Interviewer: The starting design is a 71-residue minibinder against small ubiquitin-related modifier (SUMO) from flowering plants.

The target sequence: MEKRGVRLQQQNRVPENCVDRSKNMSANDEDKKPAGDHINLKVKGQDGNEVFFRIKRSTQLKKLMNAYCDRQSVEINSIAFLFDGRRLRAEQTPDELEMEEGDEIDAMLHQTGGGIGF

The starting binder: PSIMEMVLRLMQDYDVFMVSLRREDGRYVIELGYIDDNGKIPKRELFEIKEAREFELVRNRILEFLRKYNQ

The two are predicted to dock like this:
Amino acid sequence: MEKRGVRLQQQNRVPENCVDRSKNMSANDEDKKPAGDHINLKVKGQDGNEVFFRIKRSTQLKKLMNAYCDRQSVEINSIAFLFDGRRLRAEQTPDELEMEEGDEIDAMLHQTGGGIGF
Amino acid sequence: PSIMEMVLRLMQDYDVFMVSLRREDGRYVIELGYIDDNGKIPKRELFEIKEAREFELVRNRILEFLRKYNQ
């Protein structure tokens, strides 16, 4: 009784291959973009600092938010991250928000130390 | 292609990284950071070139950094 686990029968499922490049032969390659499961997002700070993050579209934005705050040496709760004017939540993903390559996230301090204290 | 486009193209086979580009003292400074599972950046490296056509001078070092922290 053979396990036909796809991995048994298929050689080389090295998860590697970008499948097929074109089911359609209409073939104009302006769609030559990076691999589709990753996205580059720009985070733009109020101080003019711009940082790009490359993450999977399925990665929770918490990772991006934590990394930005680590680089800026600030606490995670001191920054509001906005996309199209909407506040982002840490558990959201780029896929969930339908973000596109090169999209911009605004990082806004709740005022320099004062705004968060209310 | 711009410097940032060239870096992002090298990164397309790798997972989660941070990159920024700035100009300092007549040079471009590329900052690359590995992001761990907790969202910390335990490793950062700077690569400096004078102009975009010098990108090949740092390309292999950028790739070494990316490969070193590739899972």
């Amino acid at each position: 009784m053979e396990k036909r686990g796809v991995r048994l029968q298929q050689q080389n499922r090295v998860p590697e291959n970008c499948v097929d490049r074109s089911k359609n032969m209409s073939a104009n390659d302006e769609d030559k973009k990076p691999a589709g499961d990753h996205i580059n997002l720009k985070v733009k700070g109020q101080d003019g600092n711009e940082v790009f993050f490359r993450i999977k579209r399925s990665t929770q934005l918490k990772k991006l938010m934590n990394a930005y705050c680590d680089r800026q040496s600030v606490e995670i709760n001191s920054i509001a991250f906005l996309f199209d004017g909407r506040r982002l939540r840490a558990e959201q993903t780029p896929d969930e928000l339908e973000m596109e390559e090169g999209d911009e996230i605004d990082a806004m301090l709740h005022q320099t130390g004062g705004g968060i204290g209310f | 292609p711009s410097i940032m486009e060239m870096v992002l193209r090298l990164m397309q086979d790798y997972d989660v990284f941070m990159v920024s580009l700035r100009r300092e003292d007549g040079r471009y400074v590329i900052e690359l950071g590995y992001i761990d599972d907790n969202g910390k950046i335990p490793k950062r490296e700077l690569f400096e070139i004078k102009e975009a056509r010098e990108f090949e001078l740092v390309r292999n070092r950028i790739l070494e950094f990316l490969r070193k922290y590739n899972q």

How does it sit?

Designer: Its first strand pairs with a target strand, the backbones of binder Phe17 and Val19 hydrogen bonding to target Arg54 and Phe52. Binder Met18 and Ile35 cover target Phe53, and the binder's first helix rests against target Phe52 and Arg54. Along the target's helix, Lys63, Asp70 and Arg71 form salt bridges with binder Asp37, Arg44 and Glu31, respectively. All structures and binding outcomes here are computed estimates, and none has been measured.

Interviewer: The first replacement in the binder is serine 20 to lysine. What happens?

Designer: Predicted binding is reduced. Ser20, on the first strand, lies against target Val51. Lysine keeps that contact and hydrogen bonds to target Asn49, but brings a positive charge beside target Arg71, and repulsion probably outweighs the gain.

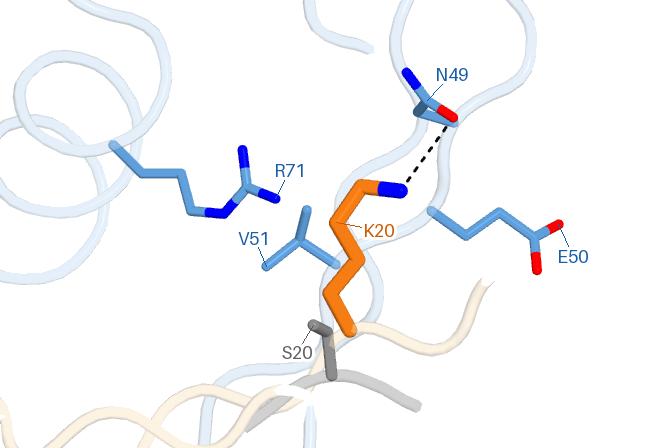
Serine 20 to lysine, with the old side chain gray, the new one orange, and target Asn49, Glu50, Val51 and Arg71 blue. Throughout, dashed lines are the polar contacts of just the one model drawn; the description keeps to bonds found in a majority of the models.

Interviewer: And serine 20 to asparagine?

Designer: The predicted effect is positive, so this becomes the baseline, the design that further replacements build on and are compared with. Asn20 hydrogen bonds to target Asn49 and the Glu50 backbone, and leans on Arg71. A neutral amide seems to suit this polar spot, even though the salt bridges from binder Asp37 and Arg44 drop out.

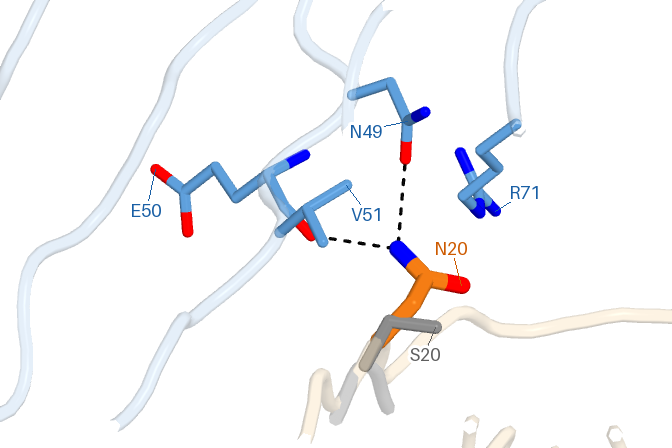
Serine 20 to asparagine, beside target Asn49, Glu50, Val51 and Arg71.

Interviewer: What about leucine 8 to alanine, arginine 22 to glutamine and isoleucine 35 to threonine together?

Designer: Predicted binding is greatly reduced. In the baseline, Leu8 on the first helix meets target Phe52, and Ile35 on the second strand fits against target Phe53, Lys63 and Ala67. The smaller replacements only graze the target, and backbone hydrogen bonds from binder Met11, Gln12 and Tyr14 to target Arg54 disappear. Gln22 removes a positive charge near target Arg71, but any benefit is hidden in the combination.

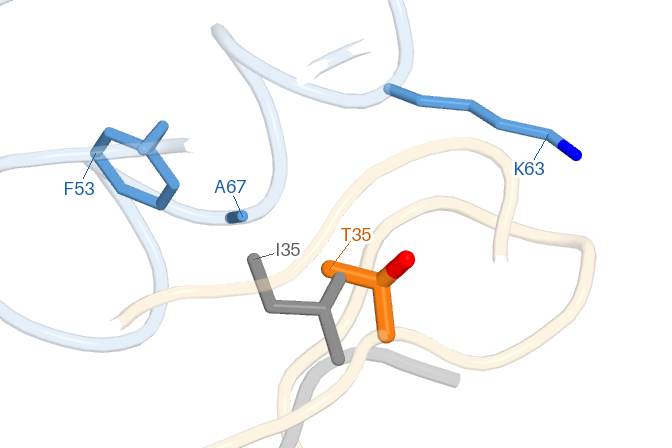
Isoleucine 35 to threonine, with target Phe53, Lys63 and Ala67.

Interviewer: The next round combines asparagine 20 to arginine, arginine 27 to lysine and arginine 59 to lysine.

Designer: The predicted effect is strongly negative. Arg20 still bonds to target Asn49, but loses the Glu50 backbone and sits near the like-charged Arg71. Binder positions 27 and 59 make no lasting target contact, so position 20 is the likeliest cause, though it isn't isolated.

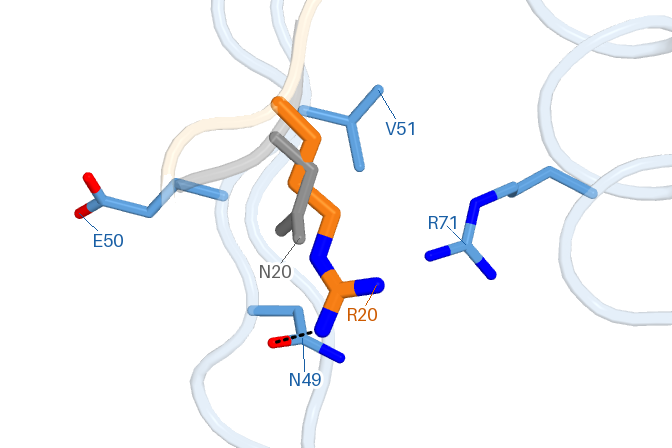
Asparagine 20 to arginine, with target Asn49, Glu50, Val51 and Arg71.

Interviewer: How does leucine 8 to tryptophan fare?

Designer: It reduces predicted binding. Both side chains rest on target Phe52, so the contacts don't explain the difference. The large ring may simply fit less comfortably.

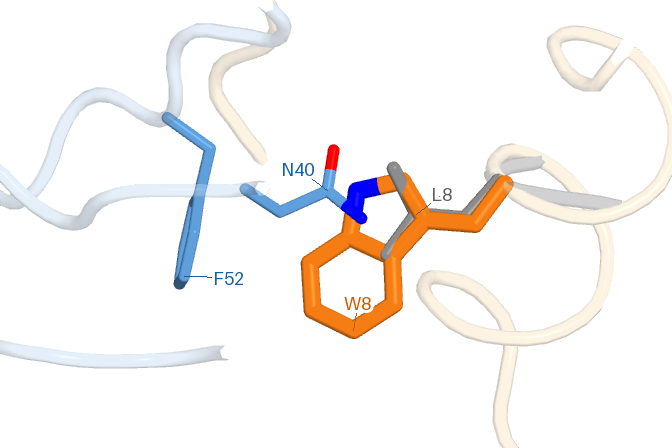
Leucine 8 to tryptophan near target Asn40 and Phe52, with the old binder laid onto the new pose.

Interviewer: Glutamate 31 to aspartate?

Designer: That has a large negative predicted effect. This second-strand residue forms a salt bridge with target Arg71 either way, and binder Asp37 regains its bridge to target Lys63. Aspartate is one carbon shorter and may pair with poorer geometry, but the contacts alone show no cause.

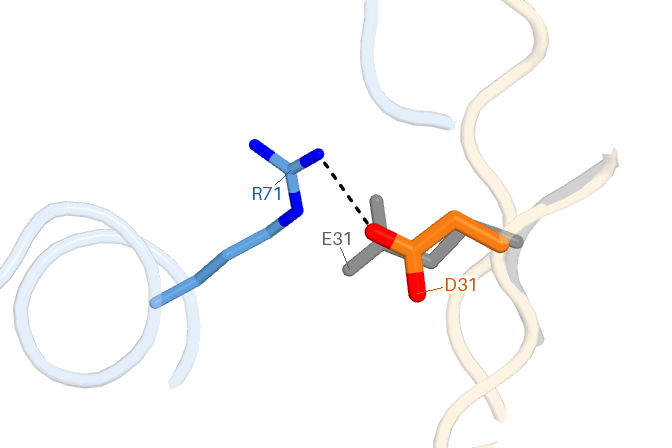
Glutamate 31 to aspartate, with target Arg71.

Interviewer: Now aspartate 15 to serine, alanine 52 to arginine and valine 58 to isoleucine.

Designer: Predicted binding is improved, and all three enter the baseline. In the loop before the first strand, Asp15 hydrogen bonds to target His38, whereas serine only brushes His38, Arg54 and Ile55. Binder positions 52 and 58, on the second helix, have no consistent contact with the target. Nothing here accounts for the gain, and no single replacement can take the credit.

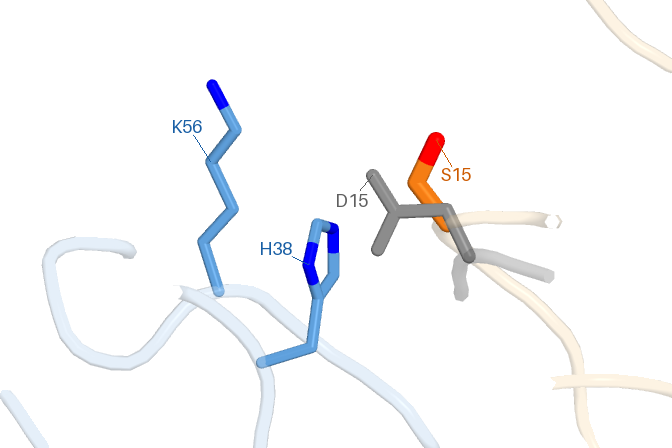
Aspartate 15 to serine, with target His38 and Lys56.

Interviewer: What does leucine 8 to valine do?

Designer: Predicted binding is sharply reduced. Leucine reaches target Phe52, while the shorter valine just skims target Asn40, and binder Lys40 also leaves target Asp70. Taken with the tryptophan result, this suggests that the site needs leucine's shape as well as its reach.

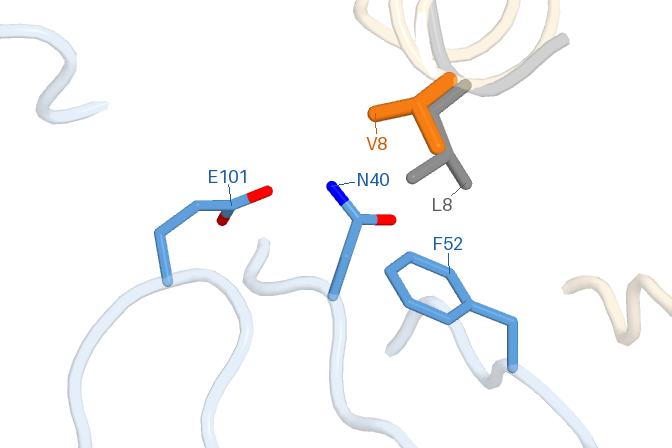
Leucine 8 to valine, with target Asn40, Phe52 and Glu101.

Interviewer: And glutamate 31 to proline?

Designer: The predicted effect is strongly negative. The modelled placement is too uncertain to describe new contacts. Proline cannot replace glutamate's salt bridge to target Arg71, and it lacks the backbone hydrogen used in strand pairing, so it may disturb the binder's sheet too.

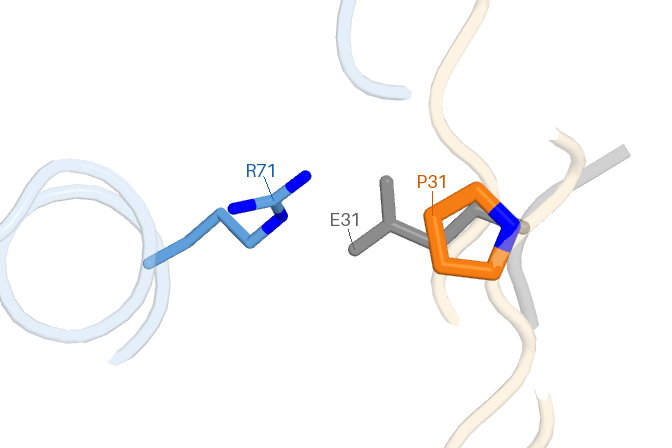
Glutamate 31 to proline, with target Arg71.

Interviewer: Next is isoleucine 35 to tryptophan.

Designer: Predicted binding is much reduced. Tryptophan retains isoleucine's contacts with target Phe53, Lys63 and Ala67 and adds Ile55 and Leu64, while binder Asn20 comes off target Arg71. The bulk may shift the surrounding interface, so touching more of the target need not mean fitting it better.

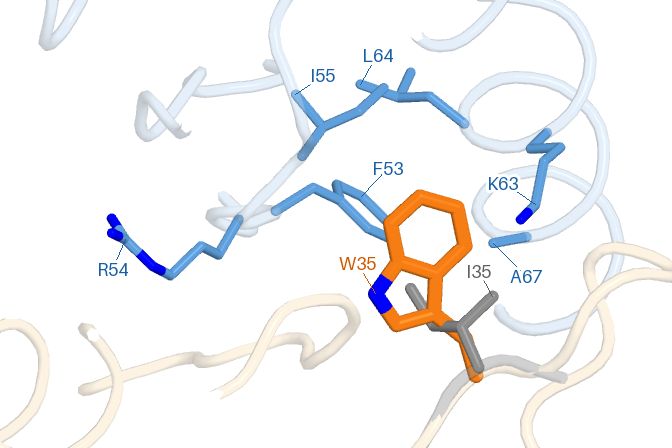
Isoleucine 35 to tryptophan, with target Phe53, Ile55, Lys63, Leu64 and Ala67.

Interviewer: What about asparagine 20 to glutamine?

Designer: Its predicted effect is negative. The longer amide touches target Val51 and hydrogen bonds to Arg71, but gives up the bond to the Glu50 backbone. Serine, lysine and arginine lack that bond too, which may be what sets asparagine apart.

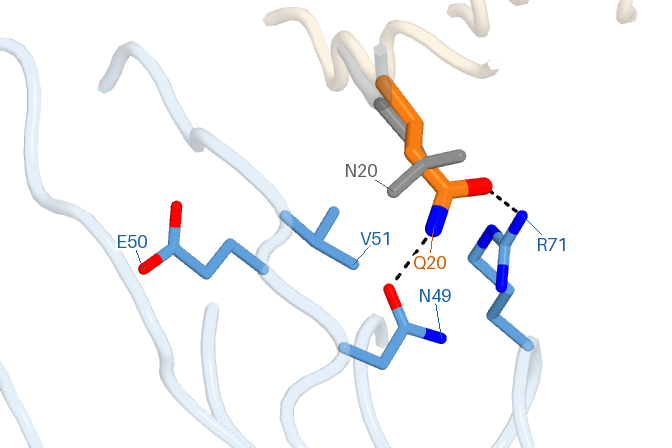
Asparagine 20 to glutamine, with target Asn49, Glu50, Val51 and Arg71.

Interviewer: This round has methionine 11 to serine, glutamine 12 to glutamate and aspartate 37 to arginine.

Designer: Together they greatly reduce predicted binding. Met11 and Gln12, on the first helix, hold target Arg54 through backbone hydrogen bonds, with Met11 also lying against it. Ser11 hardly reaches it, and Glu12 has no stable contact. Binder Leu8 loses target Phe52, and binder Asn20 loses target Glu50 and Arg71. Position 37 only grazes target Lys63 before and after, so I suspect the helix replacements.

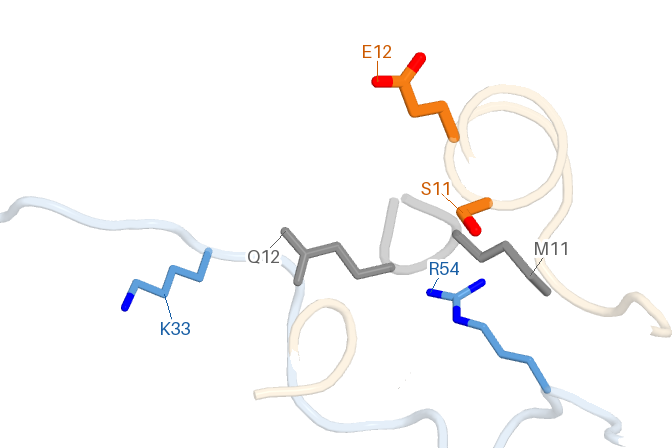
Methionine 11 to serine and glutamine 12 to glutamate, with target Lys33 and Arg54.

Interviewer: Then serine 15 to methionine, methionine 18 to tryptophan and arginine 44 to tyrosine?

Designer: The predicted effect is large and negative. Position 15 stays at the fringe. Trp18 keeps methionine's contacts with target Val51, Phe53 and Arg71 and extends to Ala67 and Tyr68. On the third strand, Arg44 in this baseline bridges to target Asp70 and touches Arg71, and tyrosine does neither. Crowding, the lost charge pair or both could be responsible.

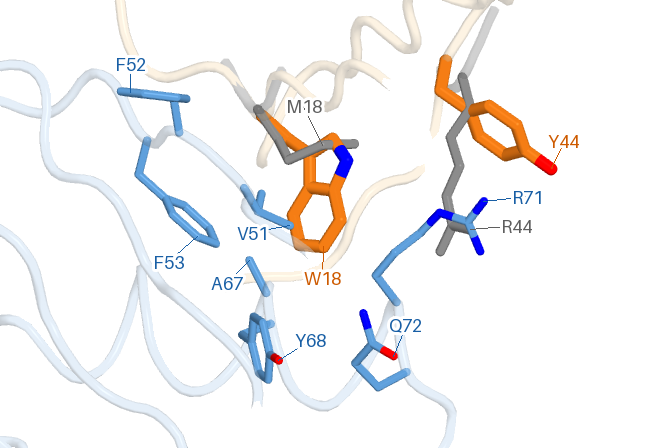
Methionine 18 to tryptophan and arginine 44 to tyrosine, with target Val51, Phe53, Ala67, Tyr68 and Arg71.

Interviewer: How about phenylalanine 17 to tryptophan?

Designer: Predicted binding is greatly reduced. The backbone hydrogen bond with target Arg54 survives, leaving the result unexplained by contacts. Perhaps the larger ring upsets the binder's own packing.

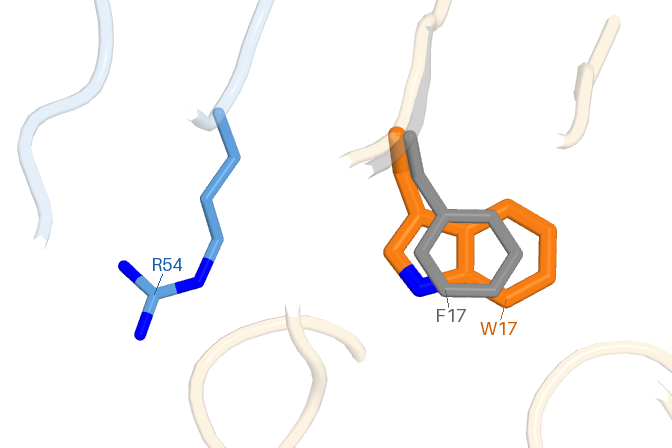
Phenylalanine 17 to tryptophan, with target Arg54.

Interviewer: Arginine 44 to tryptophan?

Designer: The predicted effect is strongly negative. Tryptophan finds no steady partner, giving up arginine's salt bridge with target Asp70 and its contact with Arg71. New contacts elsewhere, with target Lys63 and Asn66, don't compensate. Losing the charge may matter, although that bridge also vanishes in the favorable Asn20 round, so it is unlikely to be the whole explanation.

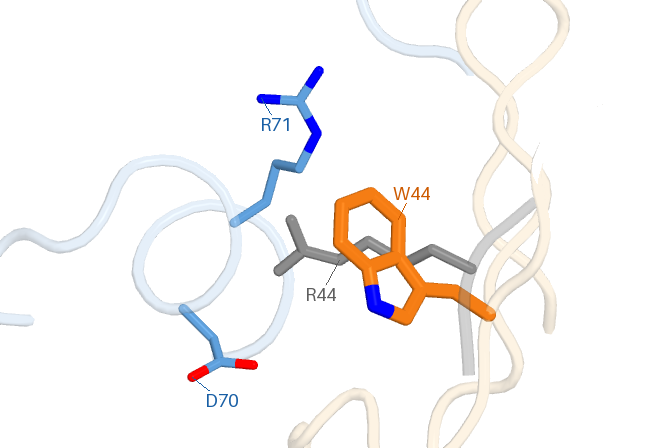
Arginine 44 to tryptophan, with target Asp70 and Arg71.

Interviewer: What happens with isoleucine 35 to threonine on its own?

Designer: Predicted binding is reduced. Threonine keeps target Phe53 but lets go of Lys63 and Ala67. It is probably too small and polar for a patch where tryptophan seems too large.

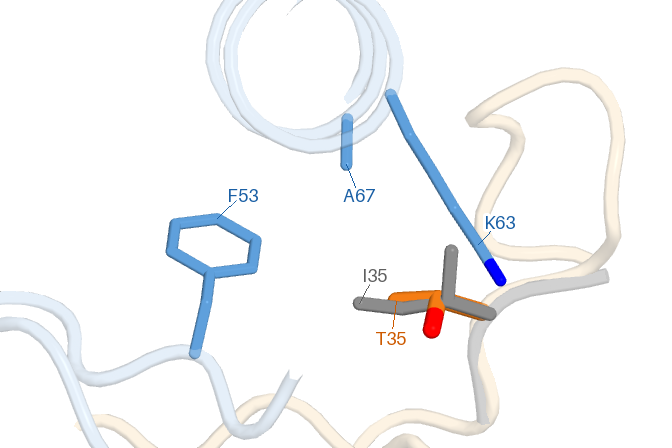
Isoleucine 35 to threonine near target Phe53, Lys63 and Ala67, with the old binder laid onto the new pose.

Interviewer: And valine 16 to asparagine?

Designer: This improves predicted binding and joins the baseline. Valine, at the start of the first strand, makes only glancing contact with target Arg54, Ile55 and Lys63. Asn16 pairs backbone to backbone with Arg54 and hydrogen bonds to Lys63, while binder Ser15 settles against target Ile55. The gain plausibly comes from firmer strand pairing and a polar partner for the lysine.

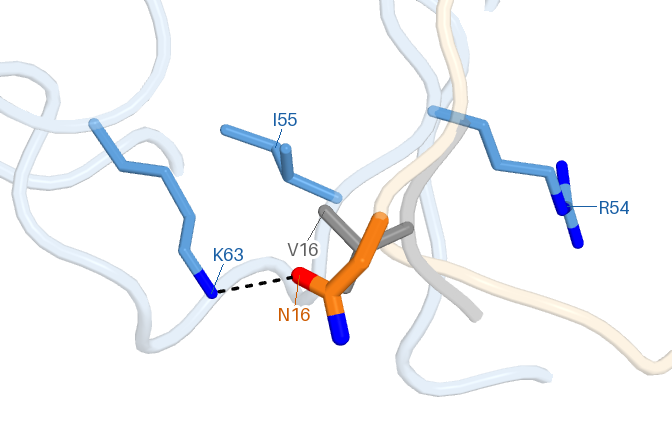
Valine 16 to asparagine, with target Arg54, Ile55 and Lys63.

Interviewer: Next come asparagine 16 to tryptophan, glycine 39 to tryptophan and lysine 40 to asparagine.

Designer: Their predicted effect is strongly negative. Trp16 keeps the backbone pairing and lies on target Ile55 and Lys56, but loses the hydrogen bond to Lys63. In the binder's loop, Trp39 trades glycine's backbone bond with target Ala67 for contact with Lys63, and binder Asn40 scarcely reaches target Asp70, where lysine rests. Glycine may allow a loop shape that tryptophan resists, but the effects can't be separated.

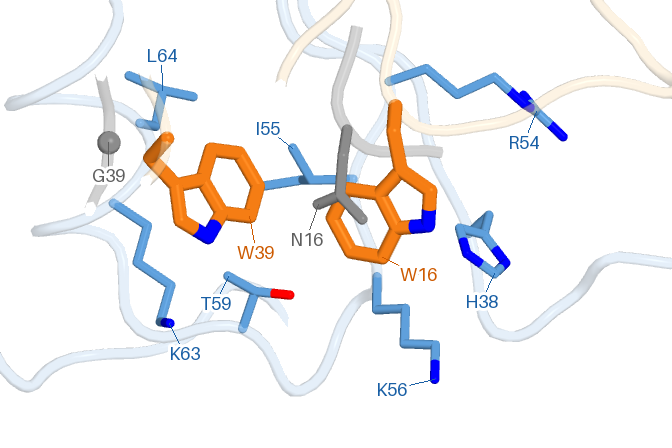
Asparagine 16 to tryptophan and glycine 39 to tryptophan, with target Arg54, Ile55, Lys56 and Lys63.

Interviewer: What of asparagine 20 to serine, isoleucine 35 to valine and isoleucine 41 to glutamate?

Designer: Predicted binding is heavily reduced. Ser20 bonds to target Arg71 instead of Asn49 and Glu50, and Val35 falls short of target Phe53. The loop residue Ile41 touches target Ala67 and makes a backbone hydrogen bond to Asp70, whereas glutamate barely meets that aspartate and may be repelled by it. Each replacement could contribute.

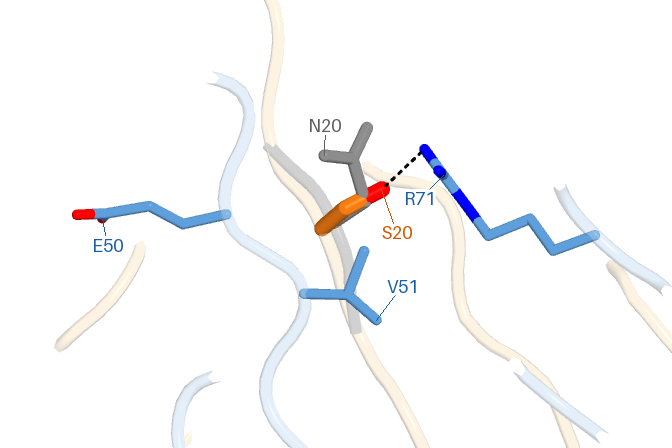
Asparagine 20 to serine near target Glu50, Val51 and Arg71, with the old binder laid onto the new pose.

Interviewer: Which design comes out best overall?

Designer: The one carrying aspartate 15 to serine, valine 16 to asparagine, serine 20 to asparagine, alanine 52 to arginine and valine 58 to isoleucine. Its predicted binding is greatly improved over the start, and its interface is modelled with confidence.

Its sequence: PSIMEMVLRLMQDYSNFMVNLRREDGRYVIELGYIDDNGKIPKRELFEIKERREFELIRNRILEFLRKYNQ

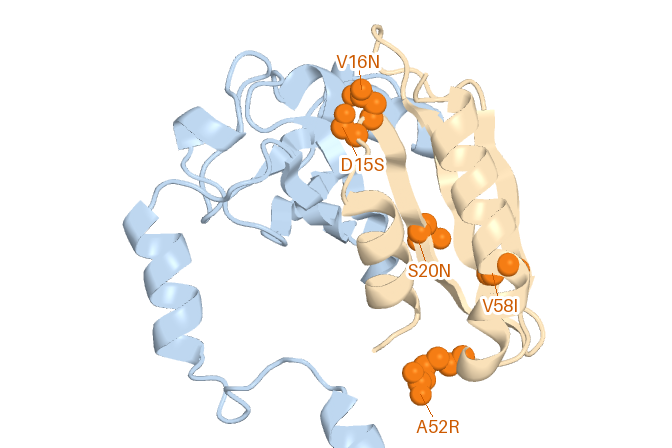
The whole final complex, with the target pale blue, the binder pale orange and side chains that differ from the start as orange spheres.

Interviewer: So what does this target want from a binder?

Designer: The predictions favor a binder strand, positions 16 to 20, paired with the backbone of target Phe52 and Arg54 and carrying a short, neutral amide at each end. Asn16 serves target Lys63, and Asn20 serves target Asn49 and Glu50.

Around that strand, they favor medium-sized hydrophobic side chains: binder Leu8 on target Phe52, binder Met18 and Ile35 over target Phe53, binder Met11 on target Arg54 and binder Ile41 on target Ala67. They also favor keeping the binder's Phe17, Gly39 and Arg44, and the full length of Glu31 opposite target Arg71. The case for positions 11, 18, 39 and 41 is less certain, since they change only in combinations.

The things to avoid, by these predictions, are a positive charge at binder position 20, smaller side chains at 8 or 35, proline at 31 and added bulk. Every design with a new tryptophan has reduced predicted binding, even where the ring touches more of the target.